# Side-chain changes in a nanobody directed at a gamma-butyrobetaine hydroxylase-like domain

The target was a gamma-butyrobetaine hydroxylase-like N-terminal domain-containing protein from Gammaproteobacteria.

Target sequence: MQPKTKPTDIILHNQSRTLELLFDNGERFQLPWEYLRVFSPSKEVRARFGKDRILVLDKQDVVLEKIKPIGNYAVKLYFSDGHNSGLYDWRFLYELGINQASYWQEHLDRVAQLDN

Starting nanobody, numbered sequentially: EVQLVESGGGLVQPGGSLRLSCAASGFTFSGNIYIHWVRRAPGKGEELVARIAISSGSTYYADSVKGRFTISADISKNTAYLQMNSLRVEDTAVYYCARTIVEYFGGLRIIYFDHWGQGTLVTVSS

Predicted complex (target, then binder):
Amino acid sequence: MQPKTKPTDIILHNQSRTLELLFDNGERFQLPWEYLRVFSPSKEVRARFGKDRILVLDKQDVVLEKIKPIGNYAVKLYFSDGHNSGLYDWRFLYELGINQASYWQEHLDRVAQLDN
Amino acid sequence: EVQLVESGGGLVQPGGSLRLSCAASGFTFSGNIYIHWVRRAPGKGEELVARIAISSGSTYYADSVKGRFTISADISKNTAYLQMNSLRVEDTAVYYCARTIVEYFGGLRIIYFDHWGQGTLVTVSS
Repeated sequence: MQPKTKPTDIILHNQSRTLELLFDNGERFQLPWEYLRVFSPSKEVRARFGKDRILVLDKQDVVLEKIKPIGNYAVKLYFSDGHNSGLYDWRFLYELGINQASYWQEHLDRVAQLDN
Repeated sequence: EVQLVESGGGLVQPGGSLRLSCAASGFTFSGNIYIHWVRRAPGKGEELVARIAISSGSTYYADSVKGRFTISADISKNTAYLQMNSLRVEDTAVYYCARTIVEYFGGLRIIYFDHWGQGTLVTVSS
């Protein structure tokens, strides 16, 4: 079941390097900029079948510089490394919020496997 | 070269008062700008203490400080203030002044905390 909720507030926090999302259903998420960059939905990053997803590394210092609304359904995020090809629709942002802990653990597990 | 410089912090006893200042340079207090006071206690995250909308003078206060703290701005001096009265030990924190820009897109607000001061320490102790 995909929620039809949408954000009412998107807040860029420079100090904590997070994007805060307040959805109209009352849910609130605080997503690190690195997390958003690592899980960018762009074709350069997103694999169609999971294991083909490009492992994005070394983004702990990336800055989210700009947020551009696209229609009434998404935002484009502009990162300091020049990445701006990801279109984050409201459904995907909600998915990122709900699954933050598990998705980040998946990323850390993949990074750890590079030593093998 | 946008800068925010906080001053006025220090050591004060419970029940005392302090007035914090936030001197701005590189921009003027005008337009769609908010000035925030945000605090960070040791081992804690950021807490919004107060904010003022420059264009309207509208204010907001956290429940923890309502009735004790007053935010204001002096446009002619390009400076915002936080008057803190009836201070408590739990008010001990580094206090930051921050500028925000707010953009509206239909029913969506996008809020940028784009500049921060270096902070001023307030210690409330007997």

All structures and binding outcomes were predicted by computation rather than measured in the laboratory.

## Trial 1: Phe105Tyr and Phe113Val

The double mutant showed enhanced predicted binding and became the working design. In the binder's CDR3 loop, Tyr105 rested on target Pro69 as phenylalanine had. The smaller Val113 gave up packing against target Ile11 and His13, but formed backbone-to-backbone hydrogen bonds with Asn14 as well as Leu12. Longer pairing along this target strand may have helped, although neither change was tested alone.

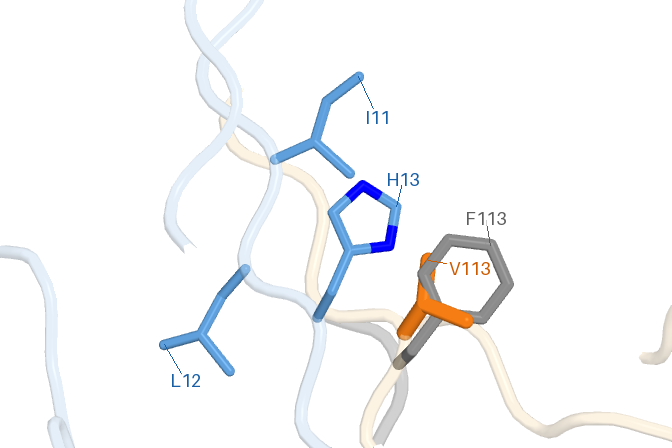
Phe113Val beside target Ile11, Leu12 and His13, with the old side chain gray, the new one orange and target residues blue. The close-ups each come from a single predicted structure, whose polar contacts are dashed; the text follows the consensus of the predictions, so the two can differ.

## Trial 2: Tyr112Gln

In a word, the prediction for Tyr112Gln was worse, and tyrosine was retained. Glutamine still lay against target Leu12 but lost the hydrogen bond to the Ile67 backbone. The shorter, more flexible side chain probably could not span both sites.

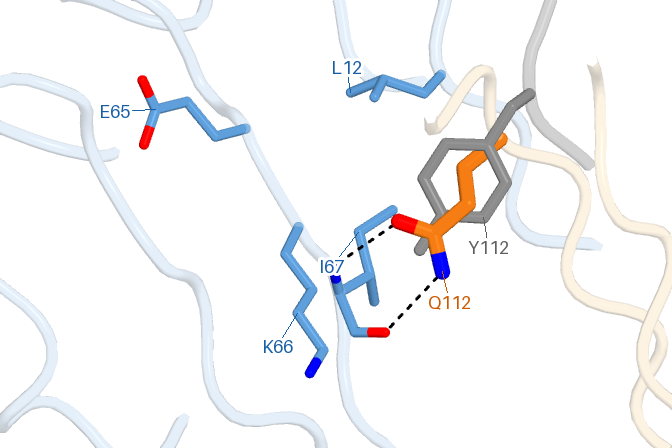
Tyr112Gln with target Leu12, Glu65, Lys66 and Ile67.

## Trial 3: Ile110Met and Tyr112Val

The computed effect of this pair was neutral, and it was not adopted. Met110 preserved the packing against target Ile67 and Pro69, while Val112 touched Leu12 without bonding to Ile67. Target Asn14 gained hydrogen bonds from binder Val113 and His115 and lost one from Asp114. This rearrangement, or the methionine, may have offset the missing tyrosine.

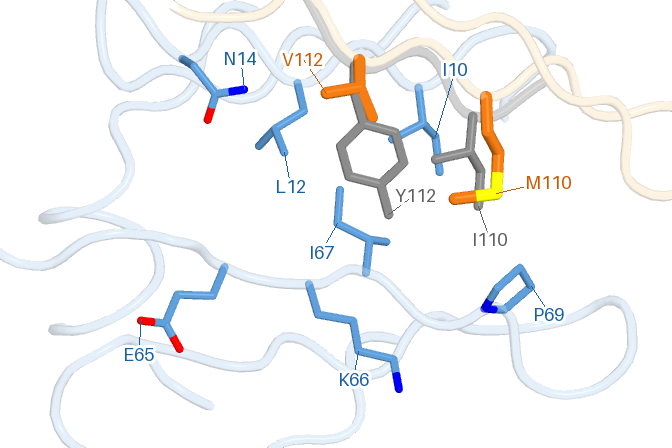
Ile110Met and Tyr112Val among target residues including Leu12, Asn14, Ile67 and Pro69.

## Trial 4: Ser55Tyr

Ser55Tyr was expected to leave binding as it was and was not kept. Neither residue made a lasting target contact from this CDR2 position, so the added ring apparently had nothing to engage.

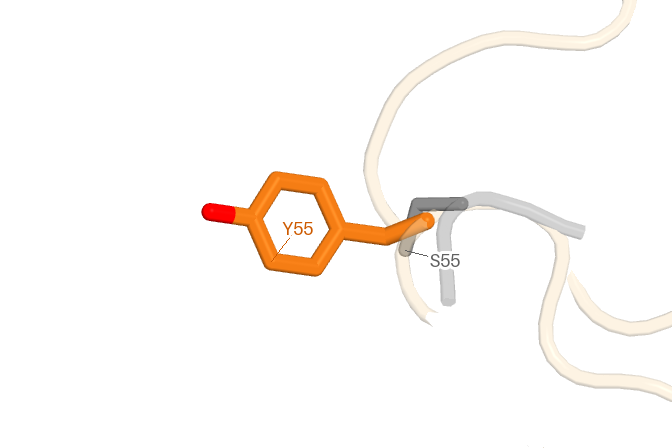
Ser55Tyr, with no target residue near enough to draw.

## Trial 5: Arg109Ile, Ile111Phe and Val113Leu

With these changes, modelled binding held steady, and the working design stood. Ile109 lost the salt bridge and packing with target Asp9 but kept its main-chain hydrogen bonds to Thr8 and Ile10. Phe111 reproduced isoleucine's contacts, lying against target Asp9 and Ile11 and pairing with Ile10 and Leu12. Leu113 reached target Ile11 but no longer paired with Asn14.

Elsewhere, binder Glu46 hydrogen-bonded to target His13 and Ser16, and binder Leu48 met Ile11. Gains and losses may have cancelled, leaving the salt bridge's own value unresolved.

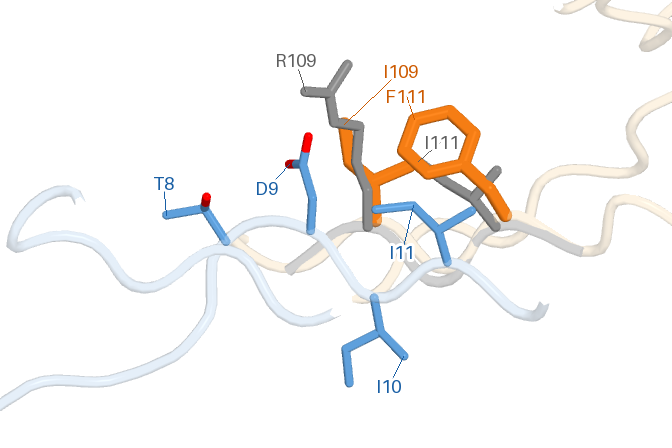
Arg109Ile and Ile111Phe along target Thr8, Asp9, Ile10 and Ile11.

## Trial 6: Tyr112Leu

Predicted affinity went down with Tyr112Leu, which was discarded. Leucine maintained contact with target Leu12, but its side chain could not hydrogen-bond to the Ile67 backbone. Hydrophobic character alone therefore seemed insufficient to replace tyrosine.

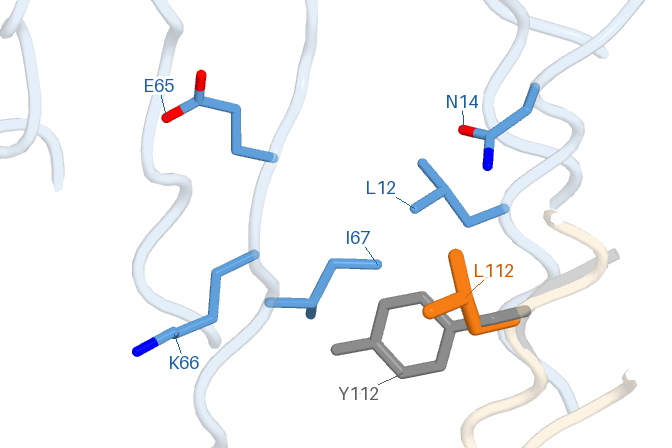
Tyr112Leu with target Leu12, Asn14 and Glu65 through Ile67.

## Trial 7: Glu103Phe

The Glu103Phe mutant showed enhanced binding in the model and became the working design. Neither side chain at this CDR3 position touched the target consistently. Binder Val113 and Trp116 gained backbone hydrogen bonds to target Asn14 and Gln15, respectively, while Asp114 lost its bond to Asn14. Exchanging a charge for an aromatic ring may have acted indirectly, through the loop's conformation.

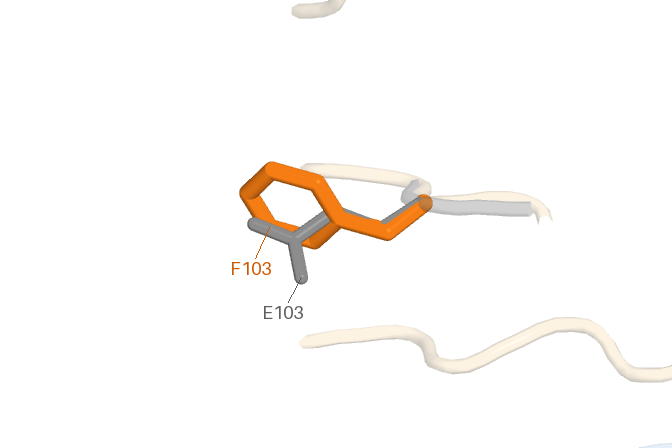
Glu103Phe, with no target residue within drawing range.

## Trial 8: Tyr105Met and Tyr112Val

The prediction for this pair was, in short, far worse, and both tyrosines stayed. Tyr105 had covered target Pro69, and Tyr112 had bridged Leu12 and the Ile67 backbone. The variant could not be placed reliably on the target, so its contacts were unknown. Removing both rings plausibly left the loop too weakly anchored.

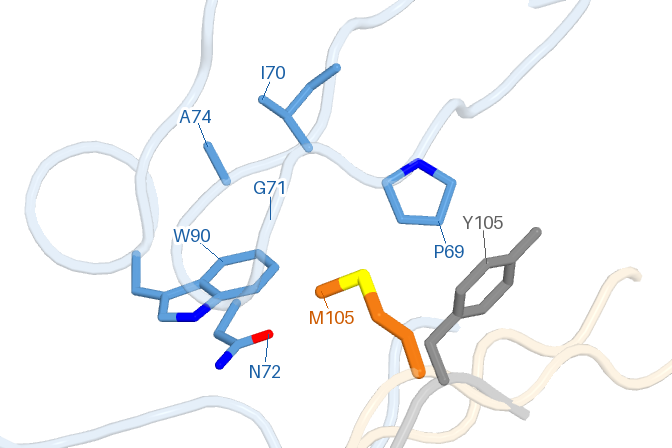
Tyr105Met near target residues including Pro69, Gly71 and Trp90.

## Trial 9: Ser30Lys

Ser30Lys was judged neutral for predicted binding and was set aside. This CDR1 position had no stable contact with the target before or after the charge was introduced.

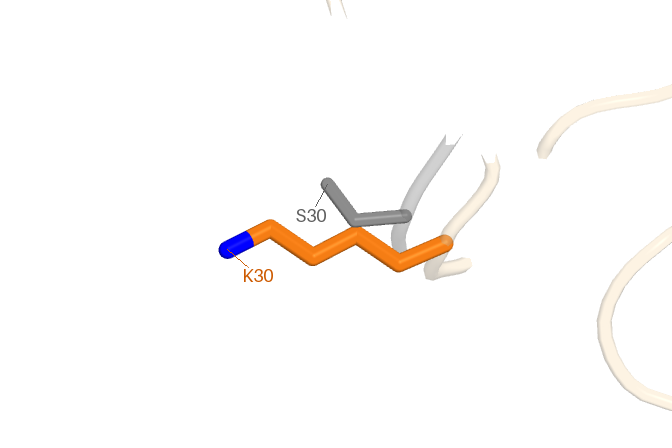
Ser30Lys, with no target residue close enough to show.

## Trial 10: Ala53Ser

Ala53Ser was expected to make little difference to binding and was not carried forward. Like alanine, the slightly more polar serine found no steady target partner from CDR2.

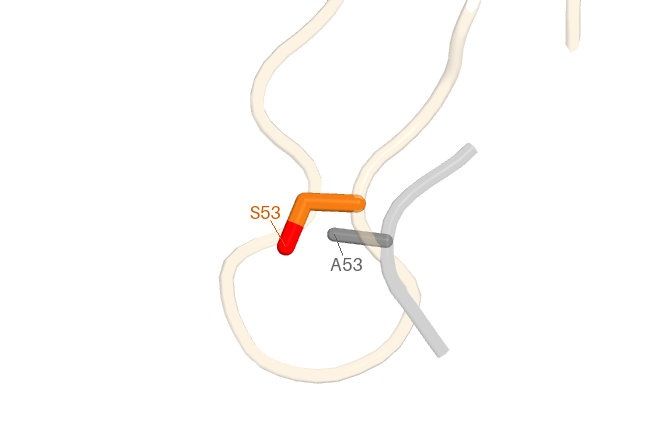
Ala53Ser, too far from the target for any of its residues to appear.

## Trial 11: Tyr112Glu and Asp114Tyr

With this pair, computed binding weakened sharply, and both changes were dropped. Glu112 stayed against target Leu12 but lost the bond to Ile67, and binder Trp116 lost its bond to Gln15. Position 114 only grazed target Asn14 in either form. Glutamate was the likelier cause, since a carboxylate cannot donate a hydrogen bond and is costly to bury beside leucine, but its effect was not isolated.

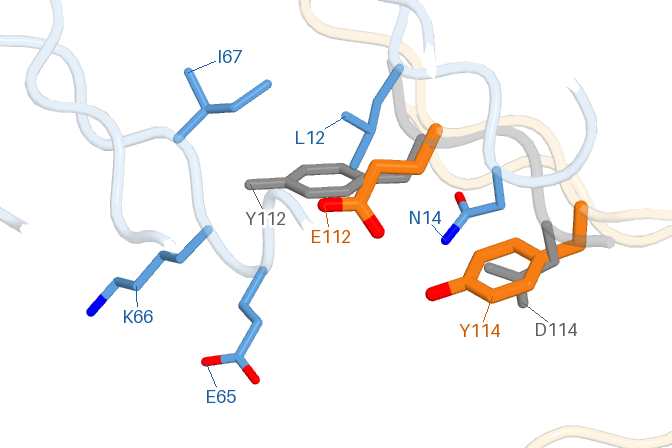
Tyr112Glu and Asp114Tyr with target Leu12, Asn14 and Glu65 through Ile67.

## Trial 12: Tyr105Trp and Val113Glu

Predicted affinity was flat for this pair, and the working design was unchanged. Trp105 remained on target Pro69 and added a hydrogen bond to the Gly71 backbone. Glu113 kept valine's contacts and added a hydrogen bond to target His13. Such bonds may have done little more than replace bonds to water.

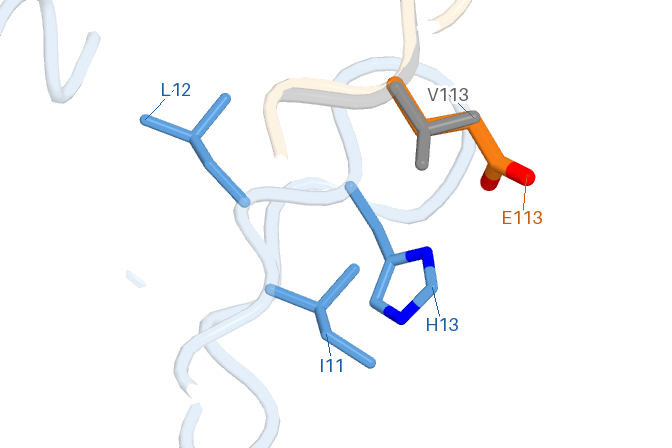
Val113Glu beside target Ile11, Leu12 and His13.

## Trial 13: Ser30Lys, Ser55Asp and Val113Ile

The triple mutant showed diminished predicted binding and was rejected. Ile113 leaned on target Ile11 instead of His13 and lost its hydrogen bonding to Asn14, while binder Trp116 lost its bond to Gln15. Positions 30 and 55 still lacked steady target contacts. The end of the paired strand appeared to loosen, although no single change could be blamed.

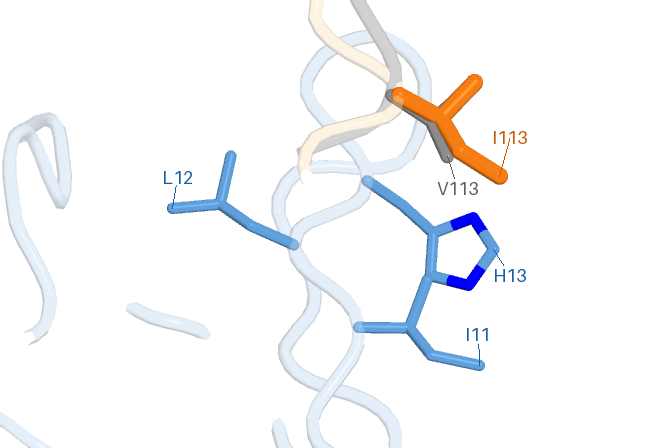
Val113Ile with target Ile11, Leu12 and His13.

## Trial 14: Tyr105Met

Put simply, Tyr105Met was predicted to be worse, and tyrosine remained. Methionine still touched target Pro69, so lost contacts did not explain the result. A flat aromatic face may suit the proline ring better than a flexible chain does.

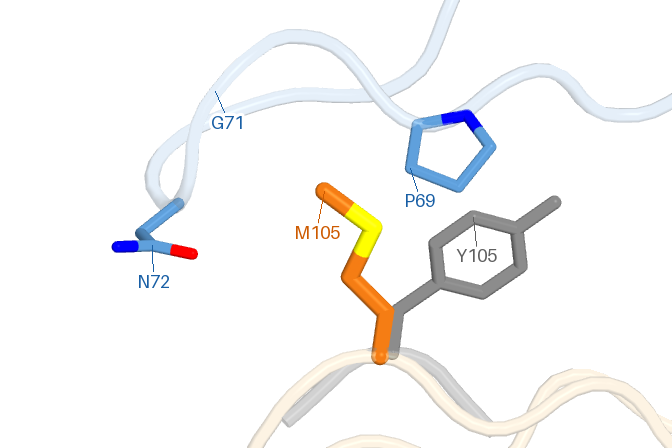
Tyr105Met beside target Pro69, Gly71 and Asn72.

## Trial 15: Thr100Val and Val113Ile

The computed effect of this pair was favorable, and both changes entered the working design. Ile113 again exchanged target His13 for Ile11, but this time kept backbone pairing with both Leu12 and Asn14. Binder Tyr112 gained packing against Ile67 and Asp114 regained its bond to Asn14, while Trp116 lost its bond to Gln15.

Position 100 made no persistent target contact in either form. The contrast with trial 13 suggested that isoleucine's effect depended on its surroundings, with Val100 possibly supporting the loop.

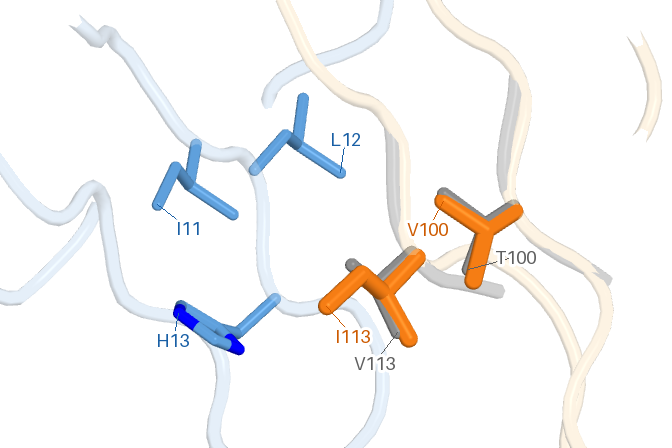
Thr100Val and Val113Ile with target Ile11, Leu12 and His13.

## Trial 16: Ser30Lys, Tyr34Gln and Tyr104Arg

These changes were expected to improve binding and were carried forward together. None of the positions, in CDR1 or CDR3, steadily touched the target before or after, so contacts offered no explanation. Ser30Lys alone had been neutral in trial 9, which hinted at the other changes or at the combination.

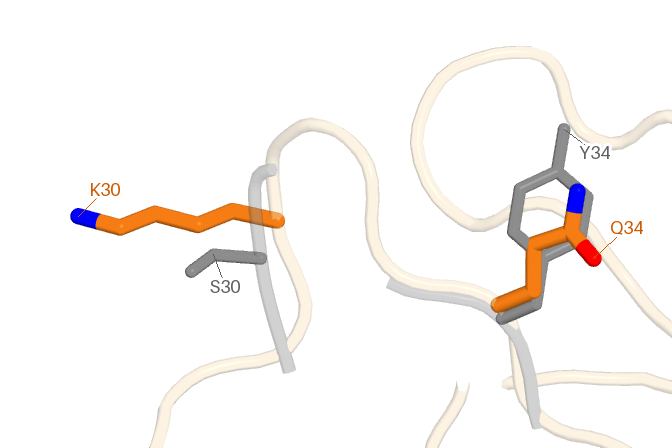
Ser30Lys and Tyr34Gln, with no target residue near enough to draw.

## Trial 17: Gln34Trp and Ile113Phe

With this pair, modelled binding weakened, and neither change was kept. Phe113 preserved the packing against target Ile11 and the pairing with Leu12 and Asn14, and also reached His13. Position 34 remained outside the interface. The contacts did not account for the decline, though added bulk at either site might have.

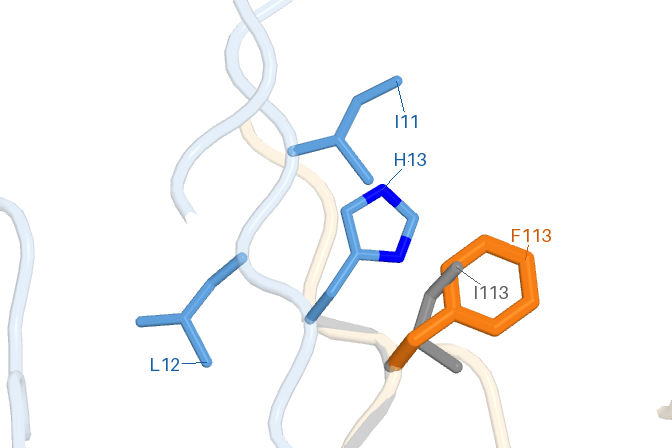
Ile113Phe beside target Ile11, Leu12 and His13.

## Trial 18: Leu108Met, Ile110Leu and Tyr112Trp

Predicted affinity fell steeply with these changes, and the working design was retained. Met108 kept target Pro7, Ile10 and Trp90 but lost Thr8 and Asp9. Leu110 held Ile67 but traded Pro69 for Ile10. Trp112 stayed on Leu12 but abandoned Ile67 to pack against and hydrogen-bond with Asn14. New contacts between binder Tyr105 and target Gly71 did not compensate. The surface thus seemed sensitive to side-chain shape as well as hydrophobicity.

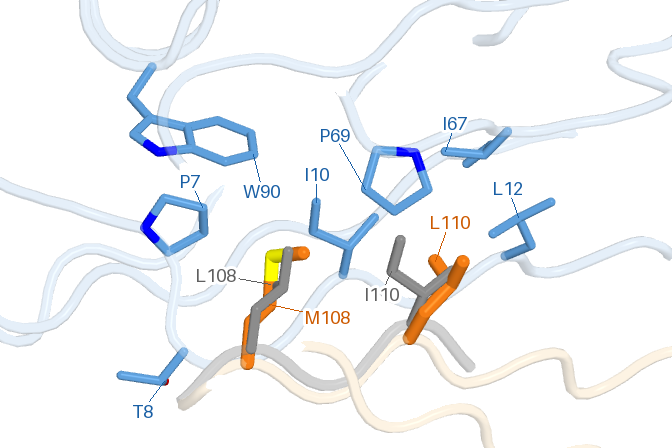
Leu108Met and Ile110Leu among target residues including Pro7, Ile10, Ile67, Pro69 and Trp90.

## Final design: Ser30Lys, Tyr34Gln, Thr100Val, Glu103Phe, Tyr104Arg, Phe105Tyr and Phe113Ile

The best design was that of trial 16, which built on trials 1, 7 and 15. Its predicted binding was far better than the starting nanobody's, and its interface was modelled with confidence.

Final sequence: EVQLVESGGGLVQPGGSLRLSCAASGFTFKGNIQIHWVRRAPGKGEELVARIAISSGSTYYADSVKGRFTISADISKNTAYLQMNSLRVEDTAVYYCARVIVFRYGGLRIIYIDHWGQGTLVTVSS

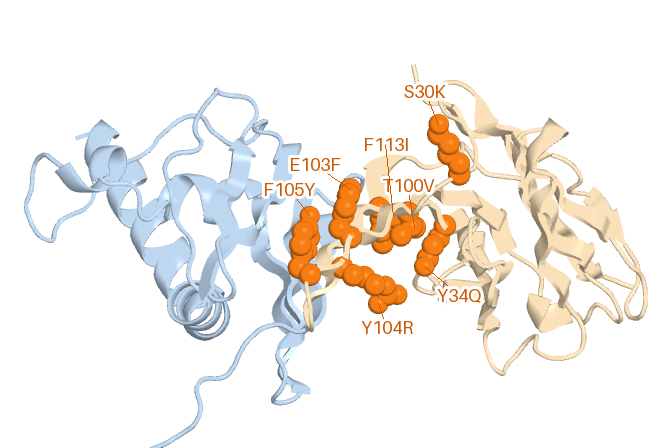
The final complex, with the target pale blue, the binder pale orange and side chains that differ from the start as orange spheres.

## What the predictions favored

The predictions favored a CDR3 that paired with the target's strand, using the backbones of binder residues 109, 111 and 113 to bond with target Thr8, Ile10, Leu12 and Asn14. Arg109 formed a salt bridge with target Asp9, Ile111 and Ile113 covered Ile11, and framework Trp116 rested on Gln15. The pairing positions tolerated some substitution, though the improved designs carried beta-branched valine or isoleucine at 113.

The target's hydrophobic patch appeared more selective. The favored binder had an aromatic ring at 105 against Pro69, leucine at 108 against Pro7, Ile10 and Trp90, and isoleucine at 110 against Ile67 and Pro69. Tyrosine at 112 combined packing against Leu12 and Ile67 with a hydrogen bond to the Ile67 backbone.

The predictions argued against replacing binder Tyr112, which was at best neutral, against methionine at 105, and against reshaping 108, 110 and 112 together. Extra contacts did not reliably improve predicted binding, whereas some changes at positions without steady target contact, most clearly Glu103Phe, did.